An arginine flanked by lysines, on a helix near the C terminus, stood out in the site examined on the target, a protein designated Transporter (the sequence may cover just one domain). The binder was an antibody Fv, with its heavy chain (HC) and light chain (LC) each numbered sequentially. All structures and binding outcomes here were predicted by computation, and none came from an assay.

Target: MTEQNTNPLHGVTLEQILNTLVQHYEWSGLAERIDIRCFKSDPSIKSSLTFLRKTPWAREKVEKLYVKLMRTKRPL

Starting design: VH: QITLKESGPTLVKPTQTLTLTCTFSGFSLSTIGILVSWIRQPPGKALEWLALISWEDDKVNNPSLKSRLTVTKDTSKNQVVLTMTNMDPVDTATYYCARSVDFVSREYWGQGTLVTVSS VL: DIQMTQSPSSLSTSVGDRVTITCRASQGISDFFAWYQQKPGKAPKLLIYEASTLQSGVASRFSGSGSGTDFTFTISSLQPEDVATYFCQQDLQLPYTFGQGTKLEIK

A model of the two together, with the target as the first chain:
């Protein structure tokens, strides 16, 4: 088993990550956790993806939140 | 003010089941992002993470102890309960419960309770 | 499991000295990393999370740095109340794992 098979980001697109986080936290909860304008002002999946794809530091924060969330969602 | 306190027996015989309760105040187990962990520390040794339960009742056990551990919560009582079966003298340790929010590492800890396993 | 290796295992130094403790992860963990202080008979206290973020209420003489596999904890000027054992911890991958600790004493 490679390390990639246990990595929550393996095989998951940024769009899937963002949809999961918005579904779980809602836009307001996501904005509370990651302070960027595209989550606060007229938020949408499309506009947020555009920003995140151009903004590595913000994408990293989004990916870290997803990793931590998925660690709690995987029963053993 | 946020507080956590472990309670349960301090002496357990080998093969018996240990049940520990973490009672807390100052937050709700239903608050989004709340995680409660159980951690133990054998005398003079490193901390060992045991189990975690989330605000959504997701549960994760340390694989090395997986079949021995059960973690549950009762939001109405502000309690999280750890059950550990088939206790052995090597399980003698101080047992802690700890809370994290938004995946910040264990920012609030109980005082710990020493559980001694001996005949 | 991700192994956390601390160095040194113990350290004896003088009040006012700079203290440096290191921790190495057996694989990359980004900044999913924390430092704890544990005084005798007490529970661990979180000092630093996300490798370098100081927990609220923690004295500014404490600091942390690093990312990936190599992490450093610093006390800029040792105080008598800093006598404790210090632990590193990763929280990227279950099971979460801790270093064996560094016992800090005053000469």
């Amino acid at each position: 088993m490679t390390e990639q098979n246990t990595n929550p980001l393996h095989g998951v697109t940024l769009e899937q990550i963002l949809n999961t986080l918005v579904q779980h936290y809602e836009w307001s909860g996501l904005a509370e956790r990651i302070d960027i304008r595209c989550f606060k002002s007229d938020p949408s999946i499309k506009s947020s993806l555009t920003f995140l794809r151009k903004t590595p530091w913000a994408r990293e924060k989004v990916e870290k939140l997803y990793v931590k969330l998925m660690r709690t969602k995987r029963p053993l | 003010q946020i507080t956590l306190k472990e309670s349960g027996p301090t002496l357990v015989k080998p093969t018996q089941t240990l049940t520990l309760t973490c009672t807390f105040s100052g937050f709700s187990l239903s608050t989004i992002g709340i995680l409660v962990s159980w951690i133990r520390q054998p005398p003079g040794k490193a901390l060992e993470w045991l189990a975690l339960i989330s605000w959504e009742d997701d549960k994760v056990n340390n694989p090395s102890l997986k079949s021995r551990l059960t973690v549950t919560k009762d939001t109405s009582k502000n309690q999280v309960v750890l059950t550990m079966t088939n206790m052995d003298p090597v399980d003698t340790a101080t047992y802690y419960c700890a809370r994290s929010v938004d995946f910040v590492s264990r920012e609030y800890w109980g005082q710990g309770t020493l559980v001694t396993v001996s005949s | 499991d991700i192994q956390m290796t601390q160095s040194p295992s113990s350290l004896s130094t003088s009040v006012g000295d700079r203290v440096t403790i290191t921790c190495r992860a057996s694989q990359g963990i980004s900044d999913f990393f924390a430092w704890y202080q544990q005084k005798p008979g007490k529970a661990p206290k979180l000092l630093i999370y996300e490798a370098s973020t100081l927990q609220s209420g923690v004295a500014s003489r404490f600091s942390g740095s690093g990312s990936g596999t190599d992490f450093t904890f610093t006390i800029s000027s040792l105080q008598p109340e800093d006598v404790a054992t210090y632990f590193c911890q990763q929280d990227l991958q279950l099971p979460y794992t801790f270093g064996q600790g560094t016992k800090l004493e005053i000469k």

Each variant was built from and compared with the reference, meaning the best design up to that point.

The first variant changed HC aspartate 102 to tyrosine, in CDR-H3. The starting design had no reliable placement on the target, so the aspartate's partners were unknown. Predicted affinity fell, and the edit was dropped. The variant could not be placed reliably either, leaving no contacts to explain the result.

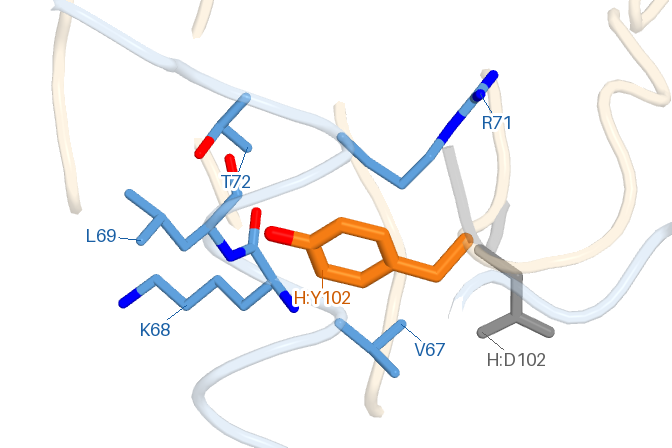
HC aspartate 102 to tyrosine near target Lys68, Arg71 and Thr72, with the old binder overlaid on the new pose, the old side chain gray, the new one orange and target residues blue. The close-ups each come from a single predicted structure, whose polar contacts are dashed; some don't hold up in repeat predictions, and the text doesn't count them.

In CDR-L3, LC aspartate 91 to arginine reversed the charge of another residue with undefined partners. The edit was computed to be unfavorable and was not kept. The pose remained uncertain, though added positive charge may have suited this basic site poorly.

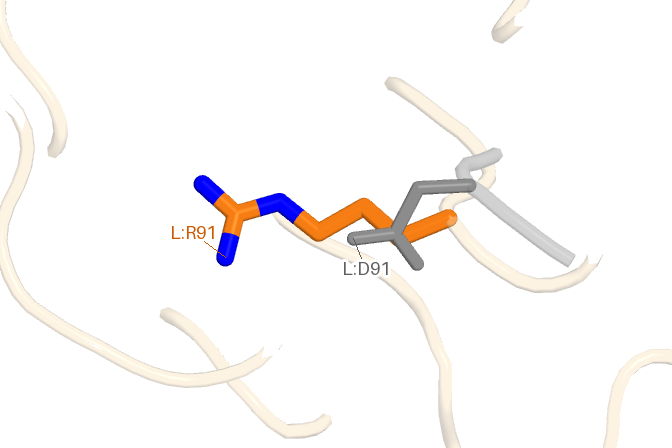
LC aspartate 91 to arginine, with the old binder overlaid on the new pose and no target residue near enough to draw.

HC leucine 35 to glutamate altered CDR-H1, where the leucine likewise had no assignable contacts. Predicted affinity rose sharply, and this variant became the reference. The binder now had a credible pose, with the glutamate just grazing target Arg71 and Thr72. Such light contact suggested that charge complementarity mattered more than packing.

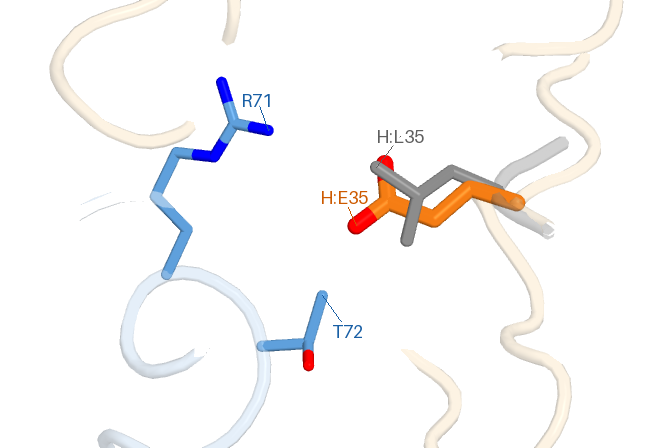
HC leucine 35 to glutamate, beside target Arg71 and Thr72.

HC glutamate 56 to tyrosine replaced a CDR-H2 residue that lay against target His24, hydrogen-bonded to it and formed a salt bridge with target Lys73. By the model, the variant was far less likely to bind, and the glutamate stayed. No dependable pose remained, probably because a bulky neutral ring could not replace those polar contacts.

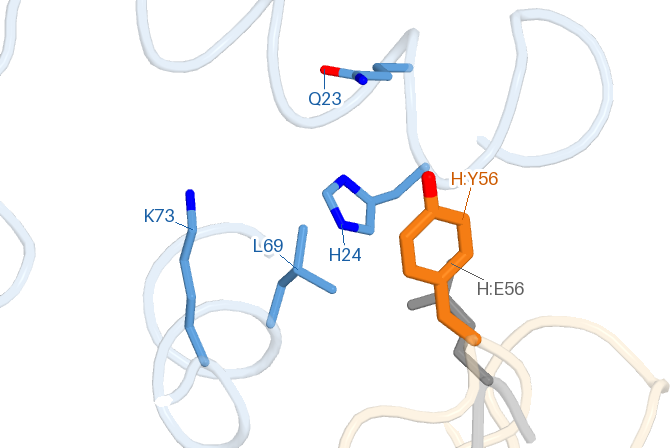
HC glutamate 56 to tyrosine, with target Gln23, His24, Leu69 and Lys73.

In the same loop, HC aspartate 58 to tyrosine changed a residue nestled against target Thr72 and Lys73, with a hydrogen bond to the former and a salt bridge to the latter. Predicted affinity fell steeply, so the edit was discarded. The pose again became uncertain, suggesting that this carboxylate helped anchor the loop.

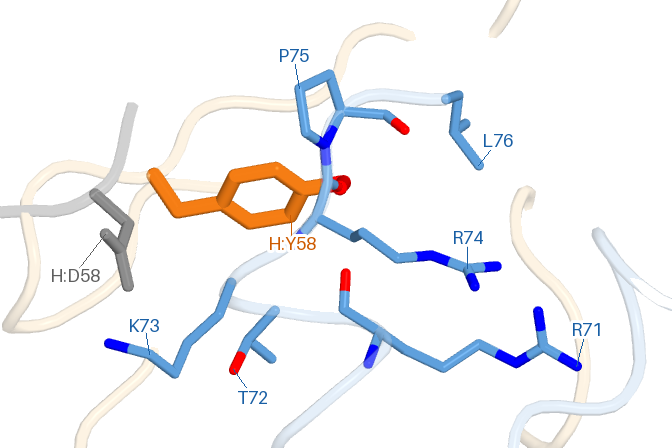
HC aspartate 58 to tyrosine, along the target stretch from Arg71 to Leu76.

LC tyrosine 96 to leucine removed a CDR-L3 ring that rested on target Arg71 and hydrogen-bonded to it. The edit was computed to be favorable and entered the reference. Leucine hardly reached the arginine, but HC Glu35 now formed a salt bridge with it, and HC Asp102 gained a backbone hydrogen bond to target Lys68. Removing the ring plausibly let target Arg71 settle against the glutamate, despite a new close approach to the like-charged HC Arg106.

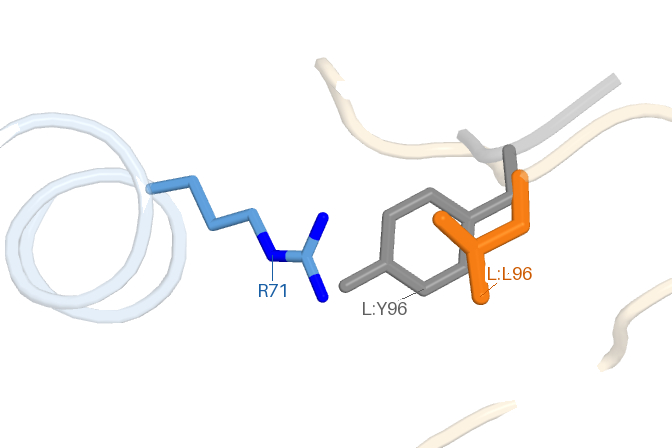
LC tyrosine 96 to leucine, next to target Arg71.

HC phenylalanine 103 to isoleucine shrank a CDR-H3 side chain that leaned on target Lys64 and Leu65. Predicted affinity was essentially unchanged, and the reference stood. Isoleucine made no lasting target contact, and the backbone hydrogen bond between HC Asp102 and target Lys68 disappeared. Those interactions apparently contributed little net benefit here.

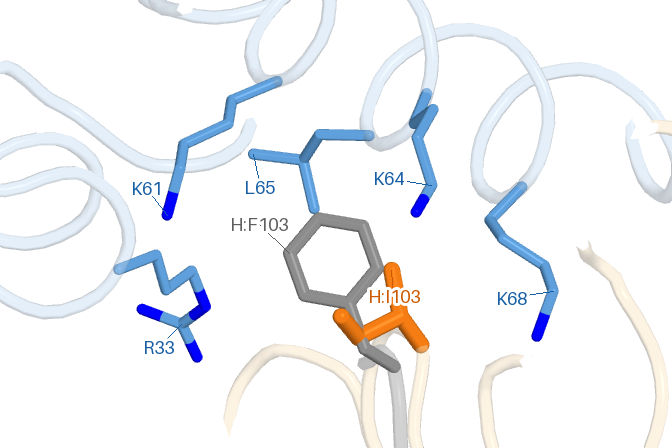
HC phenylalanine 103 to isoleucine, with target Arg33, Lys64, Leu65 and Lys68.

LC leucine 94 to glycine deleted a CDR-L3 side chain in contact with target Arg71 and Leu76. The variant was less likely to bind, by the model, and was set aside. Glycine only brushed those residues. Although LC Leu96 now pressed against target Arg71, target Thr72 lost its packing with HC Leu52 and its hydrogen bond with HC Asp58. The bulk of LC Leu94 seemed to help seat the neighboring heavy chain as well.

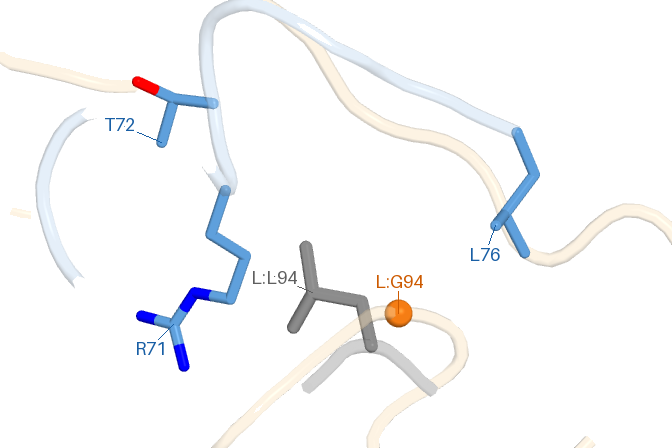
LC leucine 94 to glycine, facing target Arg71, Thr72 and Leu76.

LC leucine 94 to methionine revisited the same contact with target Arg71 and Leu76. The edit was computed to be about neutral, so leucine remained. Methionine covered both residues too. Read alongside glycine, this suggested a need for hydrophobic bulk with some freedom of shape.

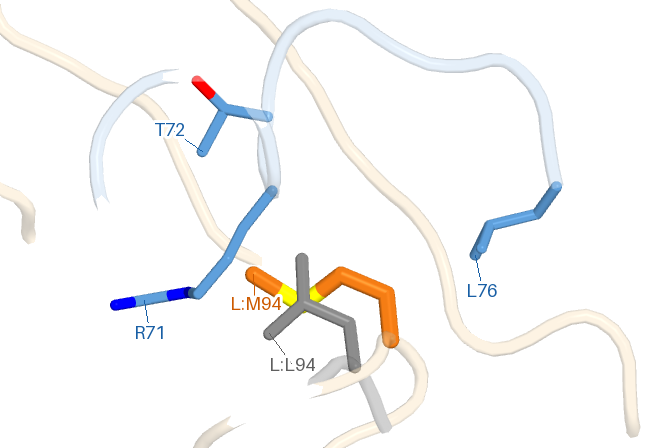
LC leucine 94 to methionine, facing target Arg71, Thr72 and Leu76.

HC glycine 33 to aspartate added an acid in CDR-H1, where the glycine had only skimmed target Arg33. Predicted affinity fell sharply, and glycine was retained. The aspartate packed against that arginine and formed a salt bridge with it. However, HC Ile32 lost its backbone hydrogen bond to the same arginine, and both HC Ile32 and HC Trp55 came away from target Tyr25. Making room for a side chain probably cost more than the new charge pair returned.

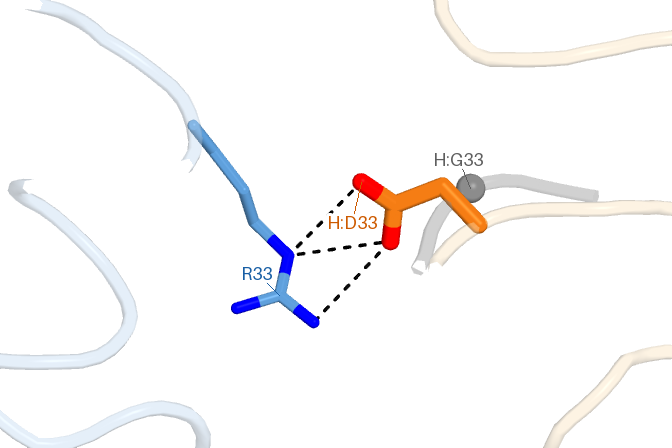
HC glycine 33 to aspartate beside target Arg33, with the old binder overlaid on the new pose.

HC aspartate 58 to tryptophan returned to the acid that bonded with target Thr72 and Lys73. This was computed to be strongly unfavorable and was not carried forward. Tryptophan made only glancing contact with those residues, while HC Leu52 and HC Val60 lost their packing on target Thr72. As with tyrosine, a large neutral ring seemed a poor substitute for a compact carboxylate.

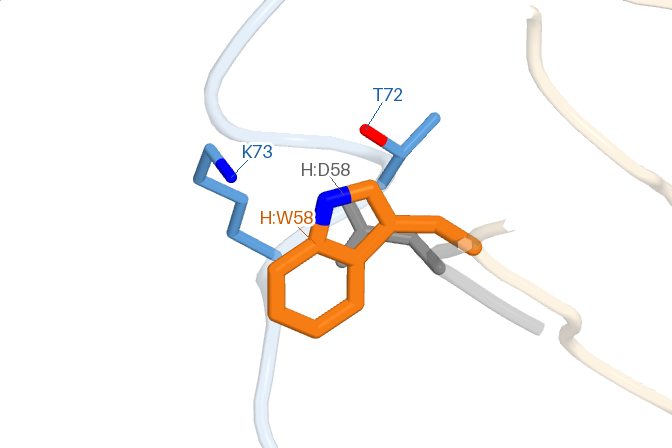
HC aspartate 58 to tryptophan, with target Thr72 and Lys73.

HC glutamate 107 to alanine removed a CDR-H3 charge that had no persistent partner on the target. Predicted affinity held about level, and the reference was unchanged. Alanine made no regular contact either, consistent with a position outside the interface.

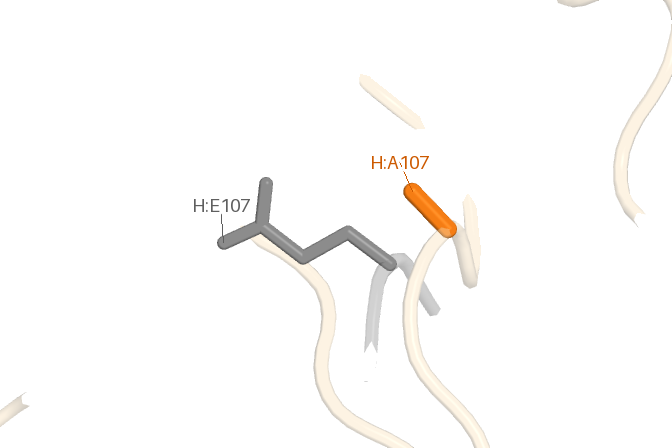
HC glutamate 107 to alanine, with no target residue close enough to show.

LC phenylalanine 32 to glutamine replaced a CDR-L1 ring lying across target Lys64, Val67 and Lys68. By the model, this variant was more likely to bind, and it became the reference. Glutamine kept only faint contact with target Lys64. HC Phe103 gained packing against target Lys68, and LC Leu92 gained a backbone hydrogen bond to target Arg71, while LC Asp91 lost its salt bridge with target Lys68. A flexible polar residue may have suited the lysine-rich surface and let nearby loops fit better.

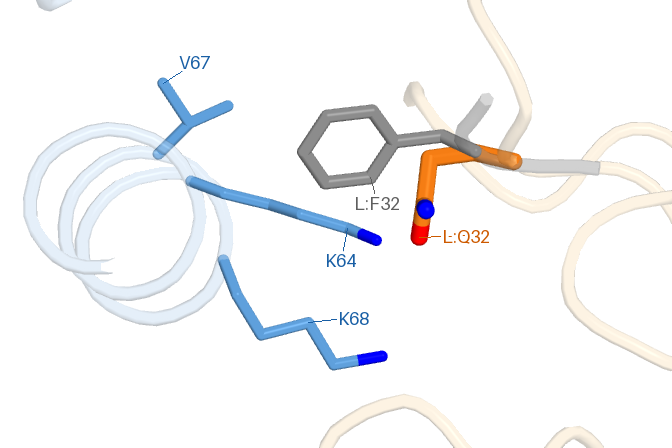
LC phenylalanine 32 to glutamine, opposite target Lys64, Val67 and Lys68.

LC leucine 96 to phenylalanine put a ring where leucine had made marginal contact with target Arg71. Predicted affinity fell by a wide margin, and leucine was kept. The ring pressed on the arginine, LC Gln32 gained a hydrogen bond to target Lys68, and HC Arg106 no longer sat close to target Arg71. Yet backbone hydrogen bonds were lost between HC Asp102 and target Lys68, and between LC Leu92 and target Arg71. Both tyrosine and phenylalanine had now trailed leucine, suggesting that aromatic bulk disturbed the arginine's polar network.

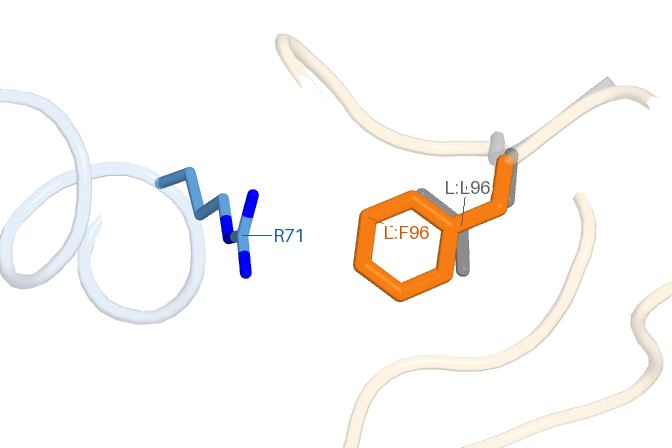
LC leucine 96 to phenylalanine, next to target Arg71.

HC valine 60 to leucine lengthened a CDR-H2 side chain that sat against target Thr72 and Leu76. Predicted affinity stayed about the same, so valine remained. Leucine touched the same two residues, although LC Leu92 lost its backbone hydrogen bond to target Arg71. Either aliphatic side chain seemed able to cover this patch.

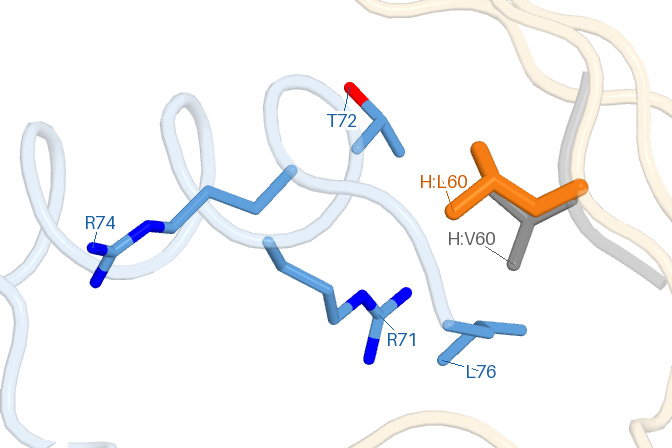
HC valine 60 to leucine, with target Arg71, Thr72, Arg74 and Leu76.

HC glutamate 56 to aspartate shortened the acid that spanned target His24 and Lys73. The edit was computed to be highly unfavorable and was dropped. Aspartate preserved the salt bridge with the lysine but lost both the packing and the hydrogen bond with the histidine. The position therefore appeared to need reach as well as charge.

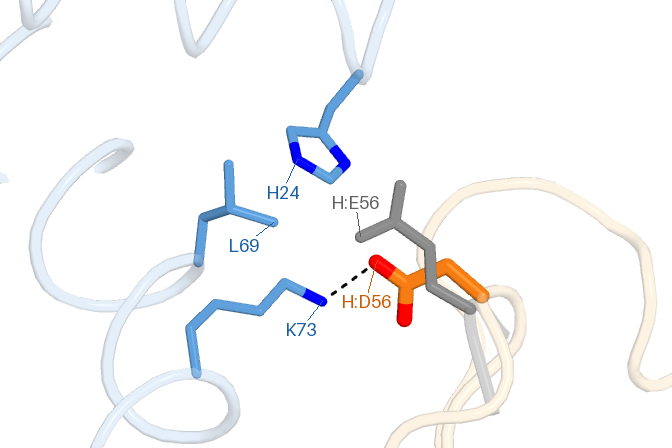
HC glutamate 56 to aspartate, with target His24, Leu69 and Lys73.

The best design combined HC leucine 35 to glutamate, LC tyrosine 96 to leucine and LC phenylalanine 32 to glutamine. By the model, it was far more likely to bind than the start, and its interface was predicted with confidence.

Final design: VH: QITLKESGPTLVKPTQTLTLTCTFSGFSLSTIGIEVSWIRQPPGKALEWLALISWEDDKVNNPSLKSRLTVTKDTSKNQVVLTMTNMDPVDTATYYCARSVDFVSREYWGQGTLVTVSS VL: DIQMTQSPSSLSTSVGDRVTITCRASQGISDQFAWYQQKPGKAPKLLIYEASTLQSGVASRFSGSGSGTDFTFTISSLQPEDVATYFCQQDLQLPLTFGQGTKLEIK

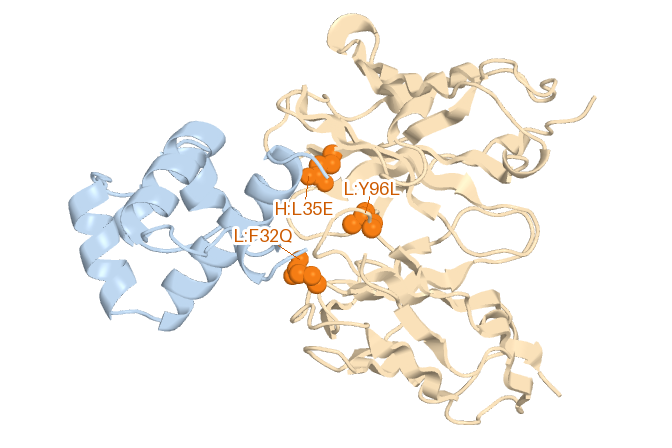
The whole final complex, with the target pale blue, the binder pale orange and the side chains that differ from the start as orange spheres.

Against this basic site, the predictions favored precisely placed acids. HC Glu35 and LC Asp91 paired with target Arg71, while HC Glu56 and HC Asp58 held target Lys73 and reached target His24 and Thr72, respectively. HC Asp102 met target Arg33, and LC Asp31 and LC Glu50 met target Lys64. Hydrophobic contacts supported these charges, with leucine or methionine at LC 94 and valine or leucine at HC 60 covering target Leu76, and HC Ile32 and HC Trp55 lying on target Tyr25. The model also preferred glycine at HC 33, leucine at LC 96 and glutamine at LC 32, although each made little direct contact. It disfavored aromatic rings at LC 32 and LC 96 or in place of the interface acids, a positive charge at LC 91, a shortened acid at HC 56, an added acid at HC 33 and loss of the side chain at LC 94.